An arginine on a β-strand stood out at a largely acidic site on the target, a TIGR03668 family PPOX class F420-dependent oxidoreductase from Actinomycetota. The binder was an antibody Fv. All structures and binding effects were predicted by computation, and none was measured.

Target sequence: MGQSASVAELPPWARTLLERSRVARLGMVDDEGGPRVLPITYAMADGALVTAVDHKRKQTPPDRLARVRWLRARPRAALTVDRYEEDWTELGWVQAIGRVTILDAADAAGAIAALRSRYPQYRDRAPAGPVLLLEPDRVLWWRA

Starting design: VH: EVQLVESGGGLVQPGGSLRLSCAASGYTFSKYRIHWVRQAPGKGLEWVGYNLPSLGVINYNEKFKGRFTISSDKSKNTAYLQMNSLRAEDTAVYYCSRSGTGFYLDYWGQGTLVTVSS VL: DIQMTQSPSSLSASVGDRVTITCRASQAIYNKLAWYQQKPGKAPKLLIYSASNLHTGVPSRFSGSGSGTDFTLTISSLQPEDFATYYCQETFSDPFTFGQGTKVEIK

Backbone model:
């Protein structure tokens, strides 16, 4: 079990897990103070973790999505990636916790570029909705 | 030591344009936000926006978005504020300032005066 | 947008006085508040961040307290160099708004 103030100090195995995972779980607090956990695509960009609001919801303005509202009110989130194997000696996870900034896609070119680099679907159609920029101030990891 | 030096202020007519520069030294430029903050004569402080150069992130006070453009050039360790369609109420001292992820402004430049007058 | 209200707008005090300035946010901002000092013709200077942490080089006579919506800057024994205007700023969410300022004048 390890802990640091940033992703820069991750052990190589934990950095690989964070860099290679295709889906993360993003935890946040809703309007009632309750926990919410959502699956996200994400990318690492210069020590930050970035995600874009799902472009599949083109009819709903992205600013009106509940997760954007929740993060405006309480701009802190946790991101978790994990590895599950039937051989439990191979289990591990990484969690990054920090402040979230919400940005128009046009104002977050580096984040958009990082997402397009990781996901072919974003190369065909760039994310249109807001970018969520998570800057960790606490990172935790564990392996069996 | 961290230093921030603004330049490019001056007298400009209403409807005109002006570009301010903020030359930074003494730290890793791309890793910190550069904020623009203005102060009209005899008035308080107003946040304009910031740029985080490492991620190409720009965050605007909505009041100024469209007329003002924030940018930077990492190769020159310099941030810019392009101001267009200037009005008399834009007359102010413009400061650049630095923050990390806590968004408190730990170092400030000396300011550069912009006067918008016929 | 979060509105920050400082009180008083101005005050007169003597060297050695204990001075208290308050700042109220229009919504809860936890401890995400900074205090700045500004002397005439000069840029602001950071005094306190995260409501109560003294910035490097700031004299220990300055202290900050509060959380949520109500915050206080205290100068325990006013010195001649402390006559200035003081601003609070919320660092919680953009746009990052400042209080209107409190001018501390010599009596």
């Amino acid at each position: 079990m390890g802990q640091s103030a940033s992703v820069a100090e991750l052990p190589p195995w934990a950095r690989t897990l964070l860099e290679r995972s295709r889906v993360a779980r993003l935890g946040m607090v809703d309007d009632e103070g309750g926990p919410r956990v959502l699956p996200i695509t994400y990318a690492m960009a210069d020590g930050a973790l970035v995600t874009a609001v799902d472009h599949k919801r083109k009819q709903t303005p992205p600013d009106r999505l509940a997760r954007v509202r929740w993060l405006r009110a309480r701009p802190r989130a946790a991101l978790t990636v994990d590895r599950y194997e039937e051989d439990w000696t191979e289990l591990g996870w990484v969690q990054a916790i920090g402040r979230v900034t919400i940005l128009d896609a046009a104002d977050a070119a580096g984040a958009i570029a990082a997402l397009r680099s990781r996901y072919p679907q974003y190369r065909d159609r760039a994310p249109a909705g807001p970018v969520l920029l998570l800057e960790p101030d606490r990172v935790l990891w564990w392996r069996a | 030591e961290v230093q921030l030096v603004e330049s490019g202020g001056g007298l400009v007519q209403p409807g005109g344009s002006l570009r301010l520069s903020c030359a930074a030294s003494g730290y890793t430029f791309s890793k910190y936000r550069i904020h623009w903050v203005r102060q009209a004569p005899g008035k308080g402080l107003e946040w304009v926006g910031y740029n985080l150069p490492s991620l190409g992130v720009i965050n605007y006070n909505e009041k100024f978005k469209g007329r003002f453009t924030i940018s930077s050039d990492k190769s020159k360790n310099t941030a810019y504020l392009q101001m267009n369609s200037l009005r008399a109420e834009d007359t102010a001292v413009y400061y650049c300032s630095r923050s990390g992820t806590g968004f408190y402004l730990d170092y400030w430049g000396q300011g550069t005066l912009v006067t918008v007058s016929s | 947008d979060i509105q920050m209200t400082q009180s008083p707008s101005s005050l007169s005090a003597s060297v050695g006085d204990r001075v208290t300035i308050t700042c109220r946010a229009s919504q809860a901002i936890y401890n995400k508040l900074a205090w700045y000092q500004q002397k005439p013709g000069k840029a602001p200077k950071l005094l306190i961040y995260s409501a109560s942490n003294l910035h490097t080089g700031v004299p220990s006579r300055f202290s900050g307290s509060g959380s949520g919506t109500d915050f206080t800057l205290t100068i325990s024994s006013l010195q001649p160099e402390d006559f200035a205007t003081y601003y609070c700023q919320e660092t919680f969410s953009d746009p990052f708004t400042f209080g209107q300022g409190t001018k501390v004048e010599i009596k």

Numbering was sequential along each chain; H: and L: mark the binder's heavy and light chains, and target residues have no prefix. The arginine, Arg99, met CDR-H3 and CDR-L3. CDR-H2 lay against Asp46, Leu103 and the stretch from Asp107 to Gly110, while H:Arg33 paired with Glu135. Each variant was made from the working design, the best up to that point.

L:T91R replaced a CDR-L3 threonine that only grazed Arg99. It was predicted to be neutral and was set aside. The new residue made a backbone hydrogen bond to Arg99 but also brought a positive charge near it, effects that may have cancelled.

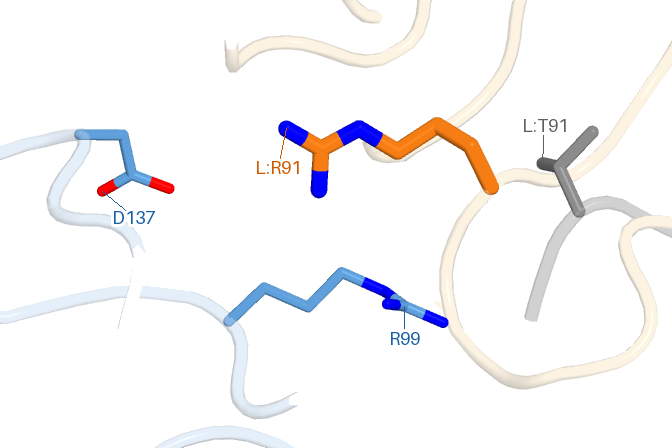
L:T91R near Arg99 and Asp137, with the old side chain gray, the new one orange and target residues blue. In every panel, a dashed line is a polar contact in that particular model; the text follows the consensus of the predictions, so the two can differ.

L:T91V altered the same threonine at the edge of Arg99. This variant ranked higher and became the working design. Valine also formed the backbone hydrogen bond, plausibly gaining its benefit without arginine's repulsion.

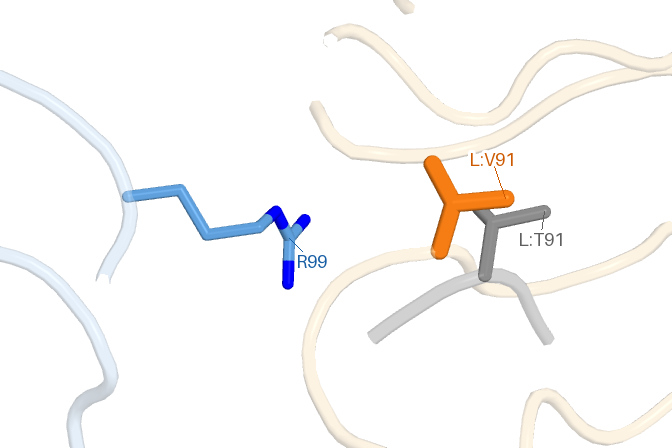
L:T91V beside Arg99.

H:L55W and H:F103Q were combined. The CDR-H2 leucine had rested on Ala45 and Asp46, its backbone bonded to that of Gly110, and the CDR-H3 phenylalanine had leaned on Arg99. A large predicted loss followed. The complex could not be modelled reliably, so contacts offered no explanation.

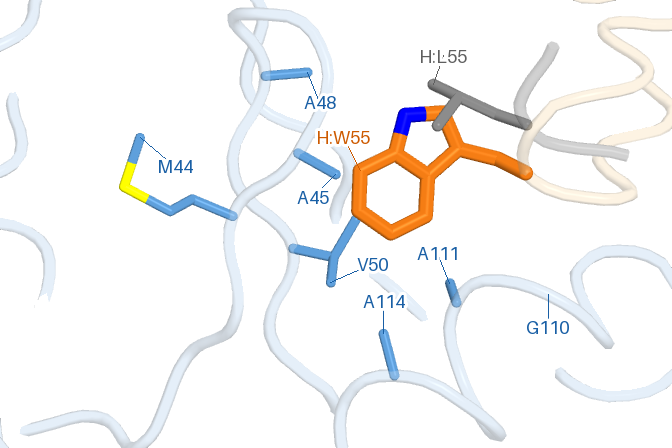
H:L55W amid Ala45, Ala48, Gly110 and Ala111.

H:S54K replaced a CDR-H2 serine hydrogen-bonded to Asp46, while L:F92Y modified a CDR-L3 ring lying on Ala73 and Pro75. The pair outperformed the working design in silico and was carried forward. H:Lys54 lay against Asp46, forming a salt bridge in later models; L:Tyr92 retained Pro75 and a backbone hydrogen bond to Arg99. L:Lys32 also no longer sat near the like-charged Arg76. Better charge matching may have helped, though neither change was isolated.

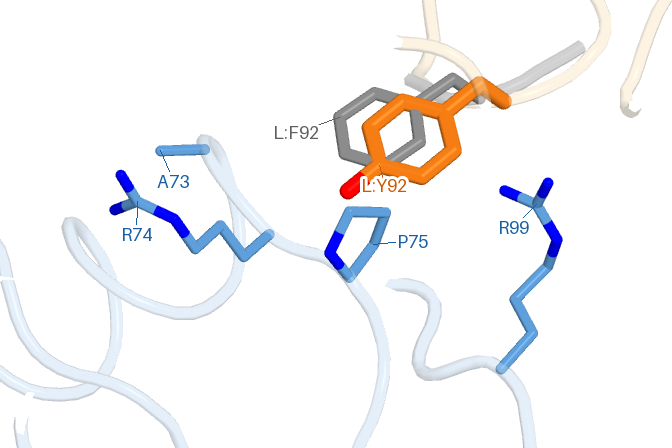
L:F92Y with Ala73, Arg74, Pro75 and Arg99.

H:R33Y and L:Y92R exchanged the CDR-H1 arginine bridging to Glu135 and the tyrosine on Pro75. The variant ranked far lower, and its placement was uncertain. Losing the salt bridge or adding positive charge near Arg99 could have been responsible.

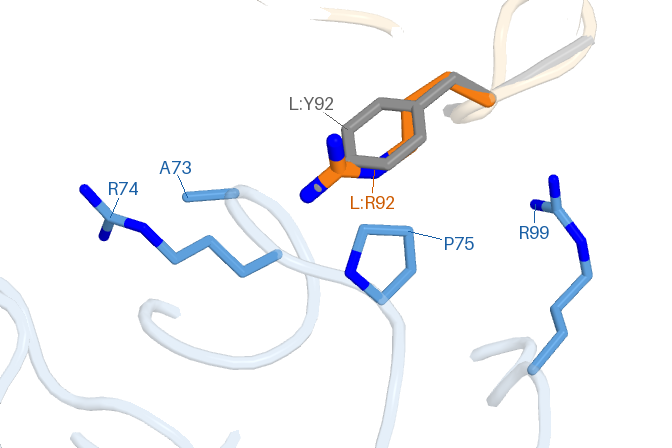
L:Y92R overlaid on the earlier design's pose, with Ala73, Arg74, Pro75 and Arg99.

H:R33K changed the partner of Glu135, and H:V57L enlarged a CDR-H2 residue touching Leu103. Together they were predicted to be deleterious. Lysine kept the salt bridge and leucine additionally reached Ala108 and Leu133, but backbone hydrogen bonds from H:Gly56 to Ala109 and L:Val91 to Arg99 disappeared. The extra bulk may have displaced the loop.

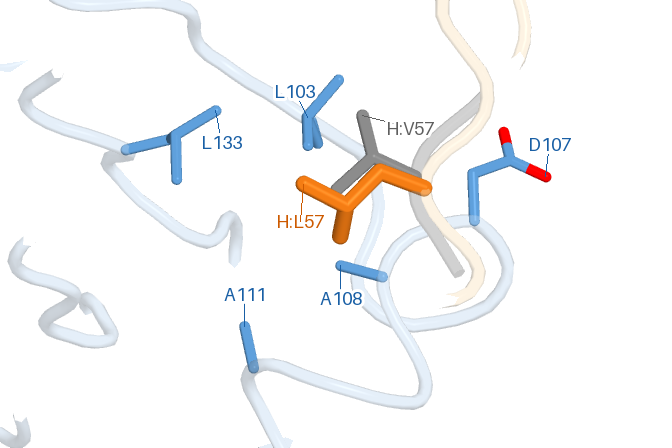
H:V57L among Leu103, Ala108 and Leu133.

H:G56E gave a side chain to a CDR-H2 glycine bonded to the Ala109 backbone, and L:F96L trimmed a CDR-L3 residue that scarcely reached Arg99. The result was a predicted gain, and both were kept. H:Glu56 preserved the bond and packed against Ala109, while L:Leu96 remained peripheral. L:Ser93 met Pro75 and L:Lys32 bridged to Asp137, though it again neared Arg76; H:Tyr60 left Asp107. The added packing and salt bridge probably contributed, but credit could not be divided between the changes.

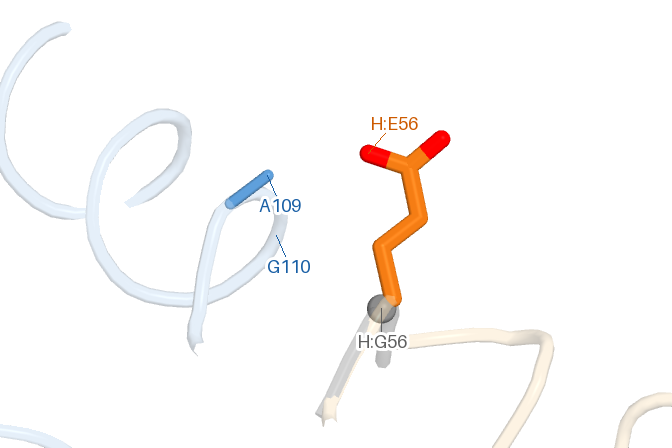
H:G56E beside Ala109 and Gly110.

H:F103Y added a hydroxyl to the ring resting on Arg99. The ranking hardly moved, and phenylalanine stayed. Tyrosine hydrogen-bonded to Thr101 and Glu135, perhaps only repaying the cost of taking these polar groups out of water.

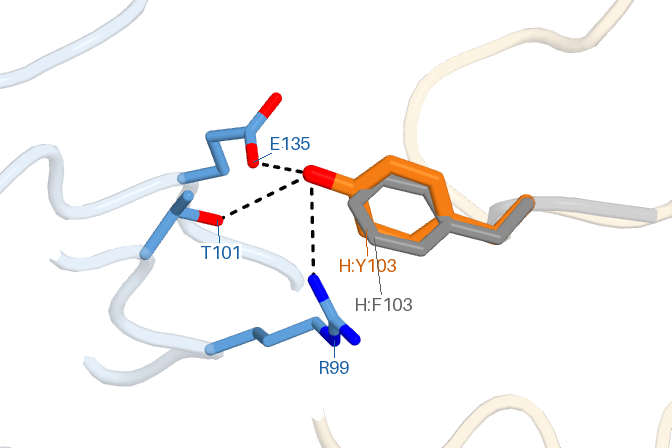
H:F103Y with Arg99, Thr101 and Glu135.

L:S93A removed the hydroxyl from a CDR-L3 serine touching Pro75. Predicted to be neutral, it was not adopted. Alanine made the same contact, suggesting that the hydroxyl mattered little.

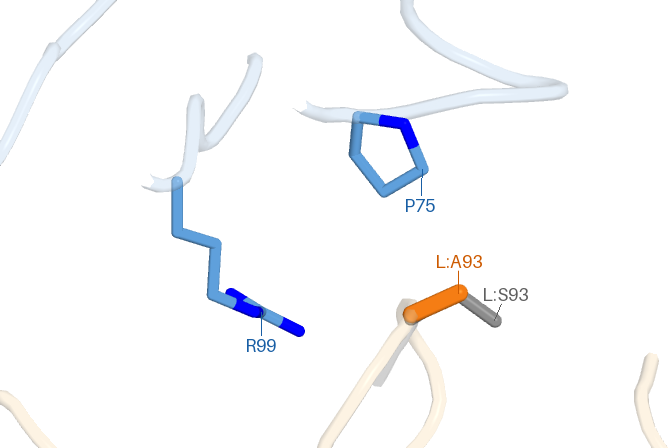
L:S93A near Pro75 and Arg99.

H:Y50R replaced a CDR-H2 tyrosine in marginal contact with Thr101, and H:E56S shortened the glutamate on Ala109. This variant was far inferior by the score. H:Arg50 sat close to Arg99, H:Ser56 lost both packing and backbone bonding to Ala109, and H:Asn59 left Leu103. Repulsion and a loosened loop were likely causes.

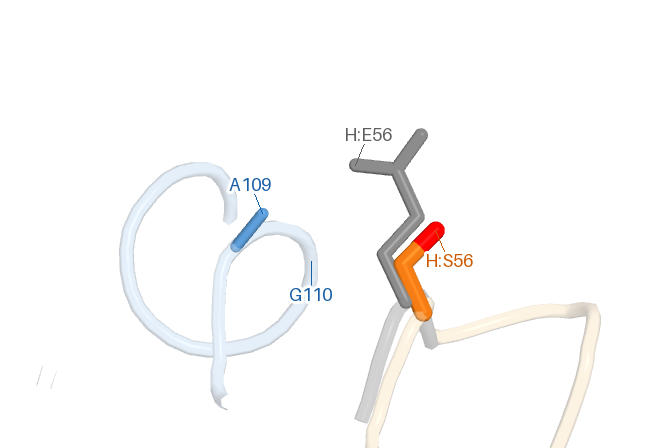
H:E56S next to Ala109 and Gly110.

H:K54P and H:I58Y changed the lysine paired with Asp46 and a CDR-H2 isoleucine bonded to Asp107, backbone to backbone. The combination ranked lower. Tyrosine kept that bond and added packing on Asp107, whereas proline touched Asp46 without a salt bridge. The missing charge or proline's rigidity may have outweighed the added contact.

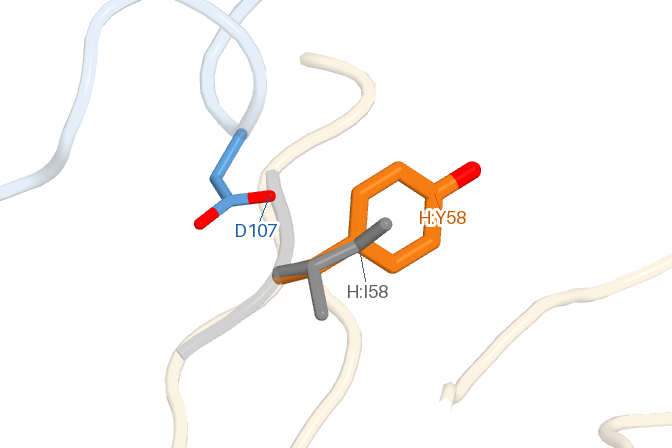
H:I58Y beside Asp107.

H:E56I replaced the glutamate on Ala109, and H:T101K a CDR-H3 threonine that brushed Glu135. No appreciable difference was predicted, and the working design stood. Isoleucine reproduced the Ala109 contacts, suggesting that they needed no negative charge. Lysine reached Glu135 and the Pro136 backbone, possibly offsetting the loss of the L:Lys32 salt bridge and the L:Val91 hydrogen bond.

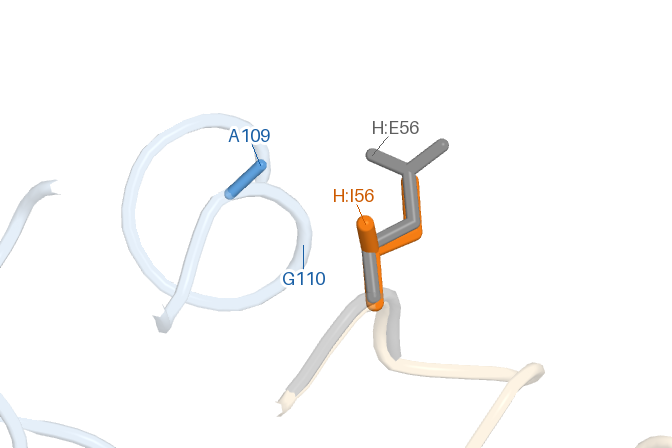
H:E56I with Ala109 and Gly110.

H:L55Y substituted the leucine on Ala45 and Asp46, and L:L96K the leucine at the fringe of Arg99. The variant underperformed severely in silico, yielding no dependable pose. An aromatic ring may have been too bulky here, as tryptophan may have been, or lysine may have repelled Arg99.

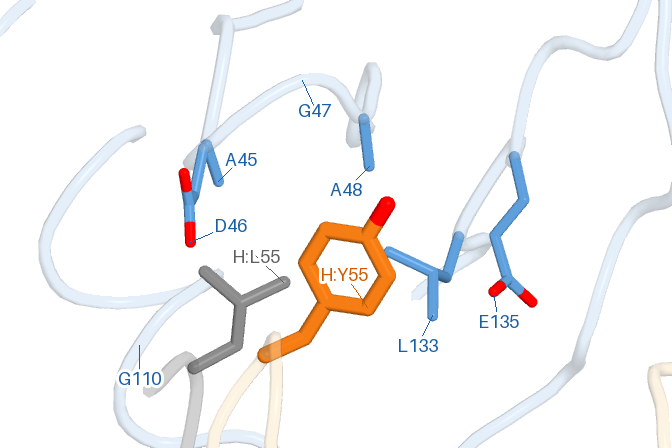
H:L55Y among Ala45, Asp46, Gly110 and Leu133.

H:R33A truncated the arginine paired with Glu135, while H:T101Q lengthened the threonine just touching that glutamate. They were predicted to be strongly deleterious. Alanine made no stable contact, whereas glutamine hydrogen-bonded to the backbones of Ala5 and Pro136 and touched Asp137. These additions apparently could not replace the salt bridge.

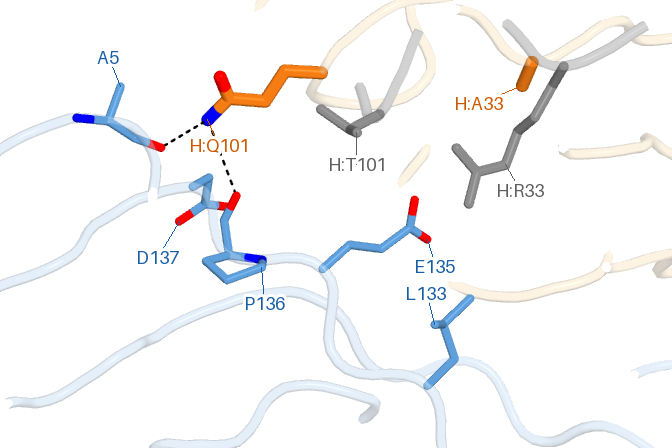
H:T101Q and H:R33A with Ala5, Glu135, Pro136 and Asp137.

H:R33Y, at the partner of Glu135, accompanied L:Y92G, at the ring on Pro75. The predicted loss was large. No trustworthy complex emerged, so removal of the charge and removal of the ring both remained possible causes.

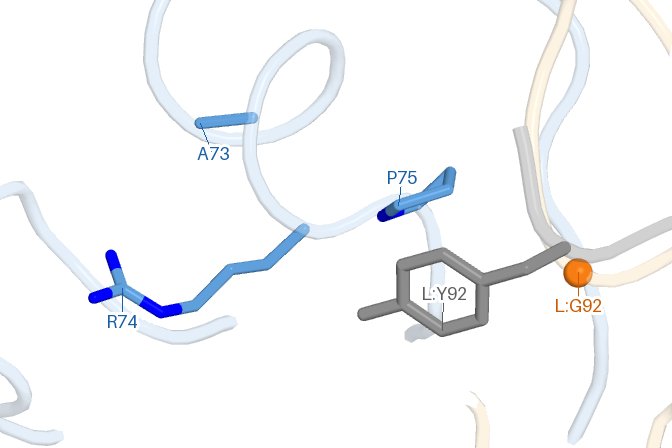
L:Y92G near Ala73, Arg74 and Pro75.

H:R33K, again opposite Glu135, was paired with H:N59D, at a CDR-H2 asparagine lying on Leu103. The variant ranked about level and was not retained. Lysine maintained the salt bridge and aspartate touched Thr101 and Leu103, although the L:Val91 hydrogen bond was lost. Lysine thus seemed tolerable, pointing tentatively to H:V57L as the cause of the earlier loss with H:R33K.

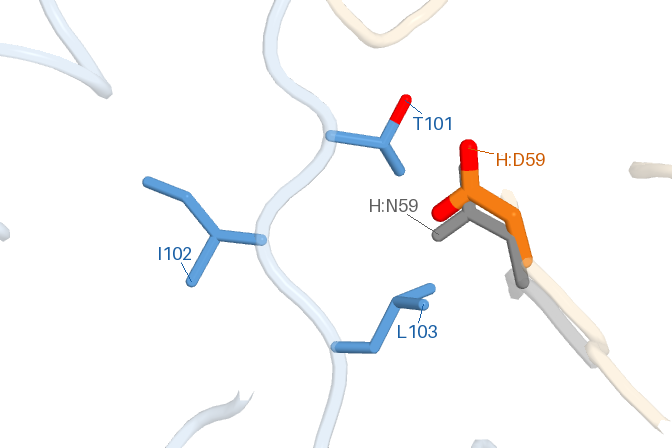
H:N59D with Thr101, Ile102 and Leu103.

The best design carried H:S54K, H:G56E, L:T91V, L:F92Y and L:F96L. It ranked far higher than the start, and its interface was modelled with confidence.

Final design: VH: EVQLVESGGGLVQPGGSLRLSCAASGYTFSKYRIHWVRQAPGKGLEWVGYNLPKLEVINYNEKFKGRFTISSDKSKNTAYLQMNSLRAEDTAVYYCSRSGTGFYLDYWGQGTLVTVSS VL: DIQMTQSPSSLSASVGDRVTITCRASQAIYNKLAWYQQKPGKAPKLLIYSASNLHTGVPSRFSGSGSGTDFTLTISSLQPEDFATYYCQEVYSDPLTFGQGTKVEIK

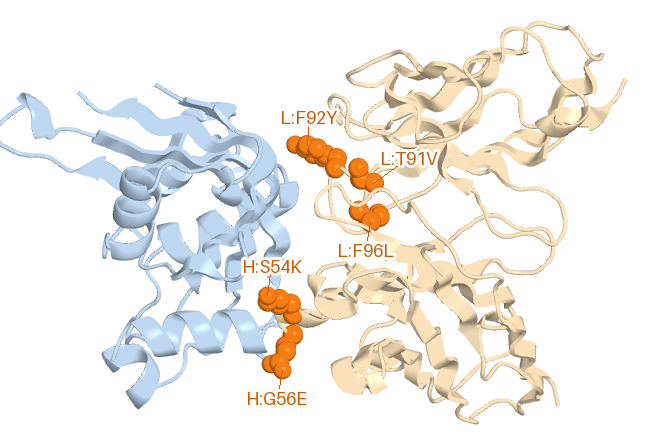
The whole final complex, with the target pale blue, the binder pale orange and side chains differing from the start as orange spheres.

The predictions favored positive side chains facing the target's acids: arginine, or perhaps lysine, at H:33 for Glu135, and lysine at H:54 for Asp46. H:Lys65 with Asp104 and Asp107, and L:Lys32 with Asp137, fitted this pattern but were never varied. They also favored a CDR-H2 backbone bonded along Asp107 to Gly110, with leucine at H:55, valine at H:57, and a residue able to pack on Ala109, such as glutamate or isoleucine, at H:56. Around Arg99 and Pro75, the preferred arrangement had valine at L:91, aromatic rings at L:92 and H:103, and the unchanged L:Asp94 as a salt-bridge partner for Arg99.

The changes to avoid, all inferred from paired substitutions, were an uncharged H:33, proline at H:54, aromatics at H:55, loss of the L:92 ring, and positive charge near Arg99 at H:50 or L:96. Extra contacts alone often brought no predicted gain, particularly when an existing salt bridge or backbone hydrogen bond was lost.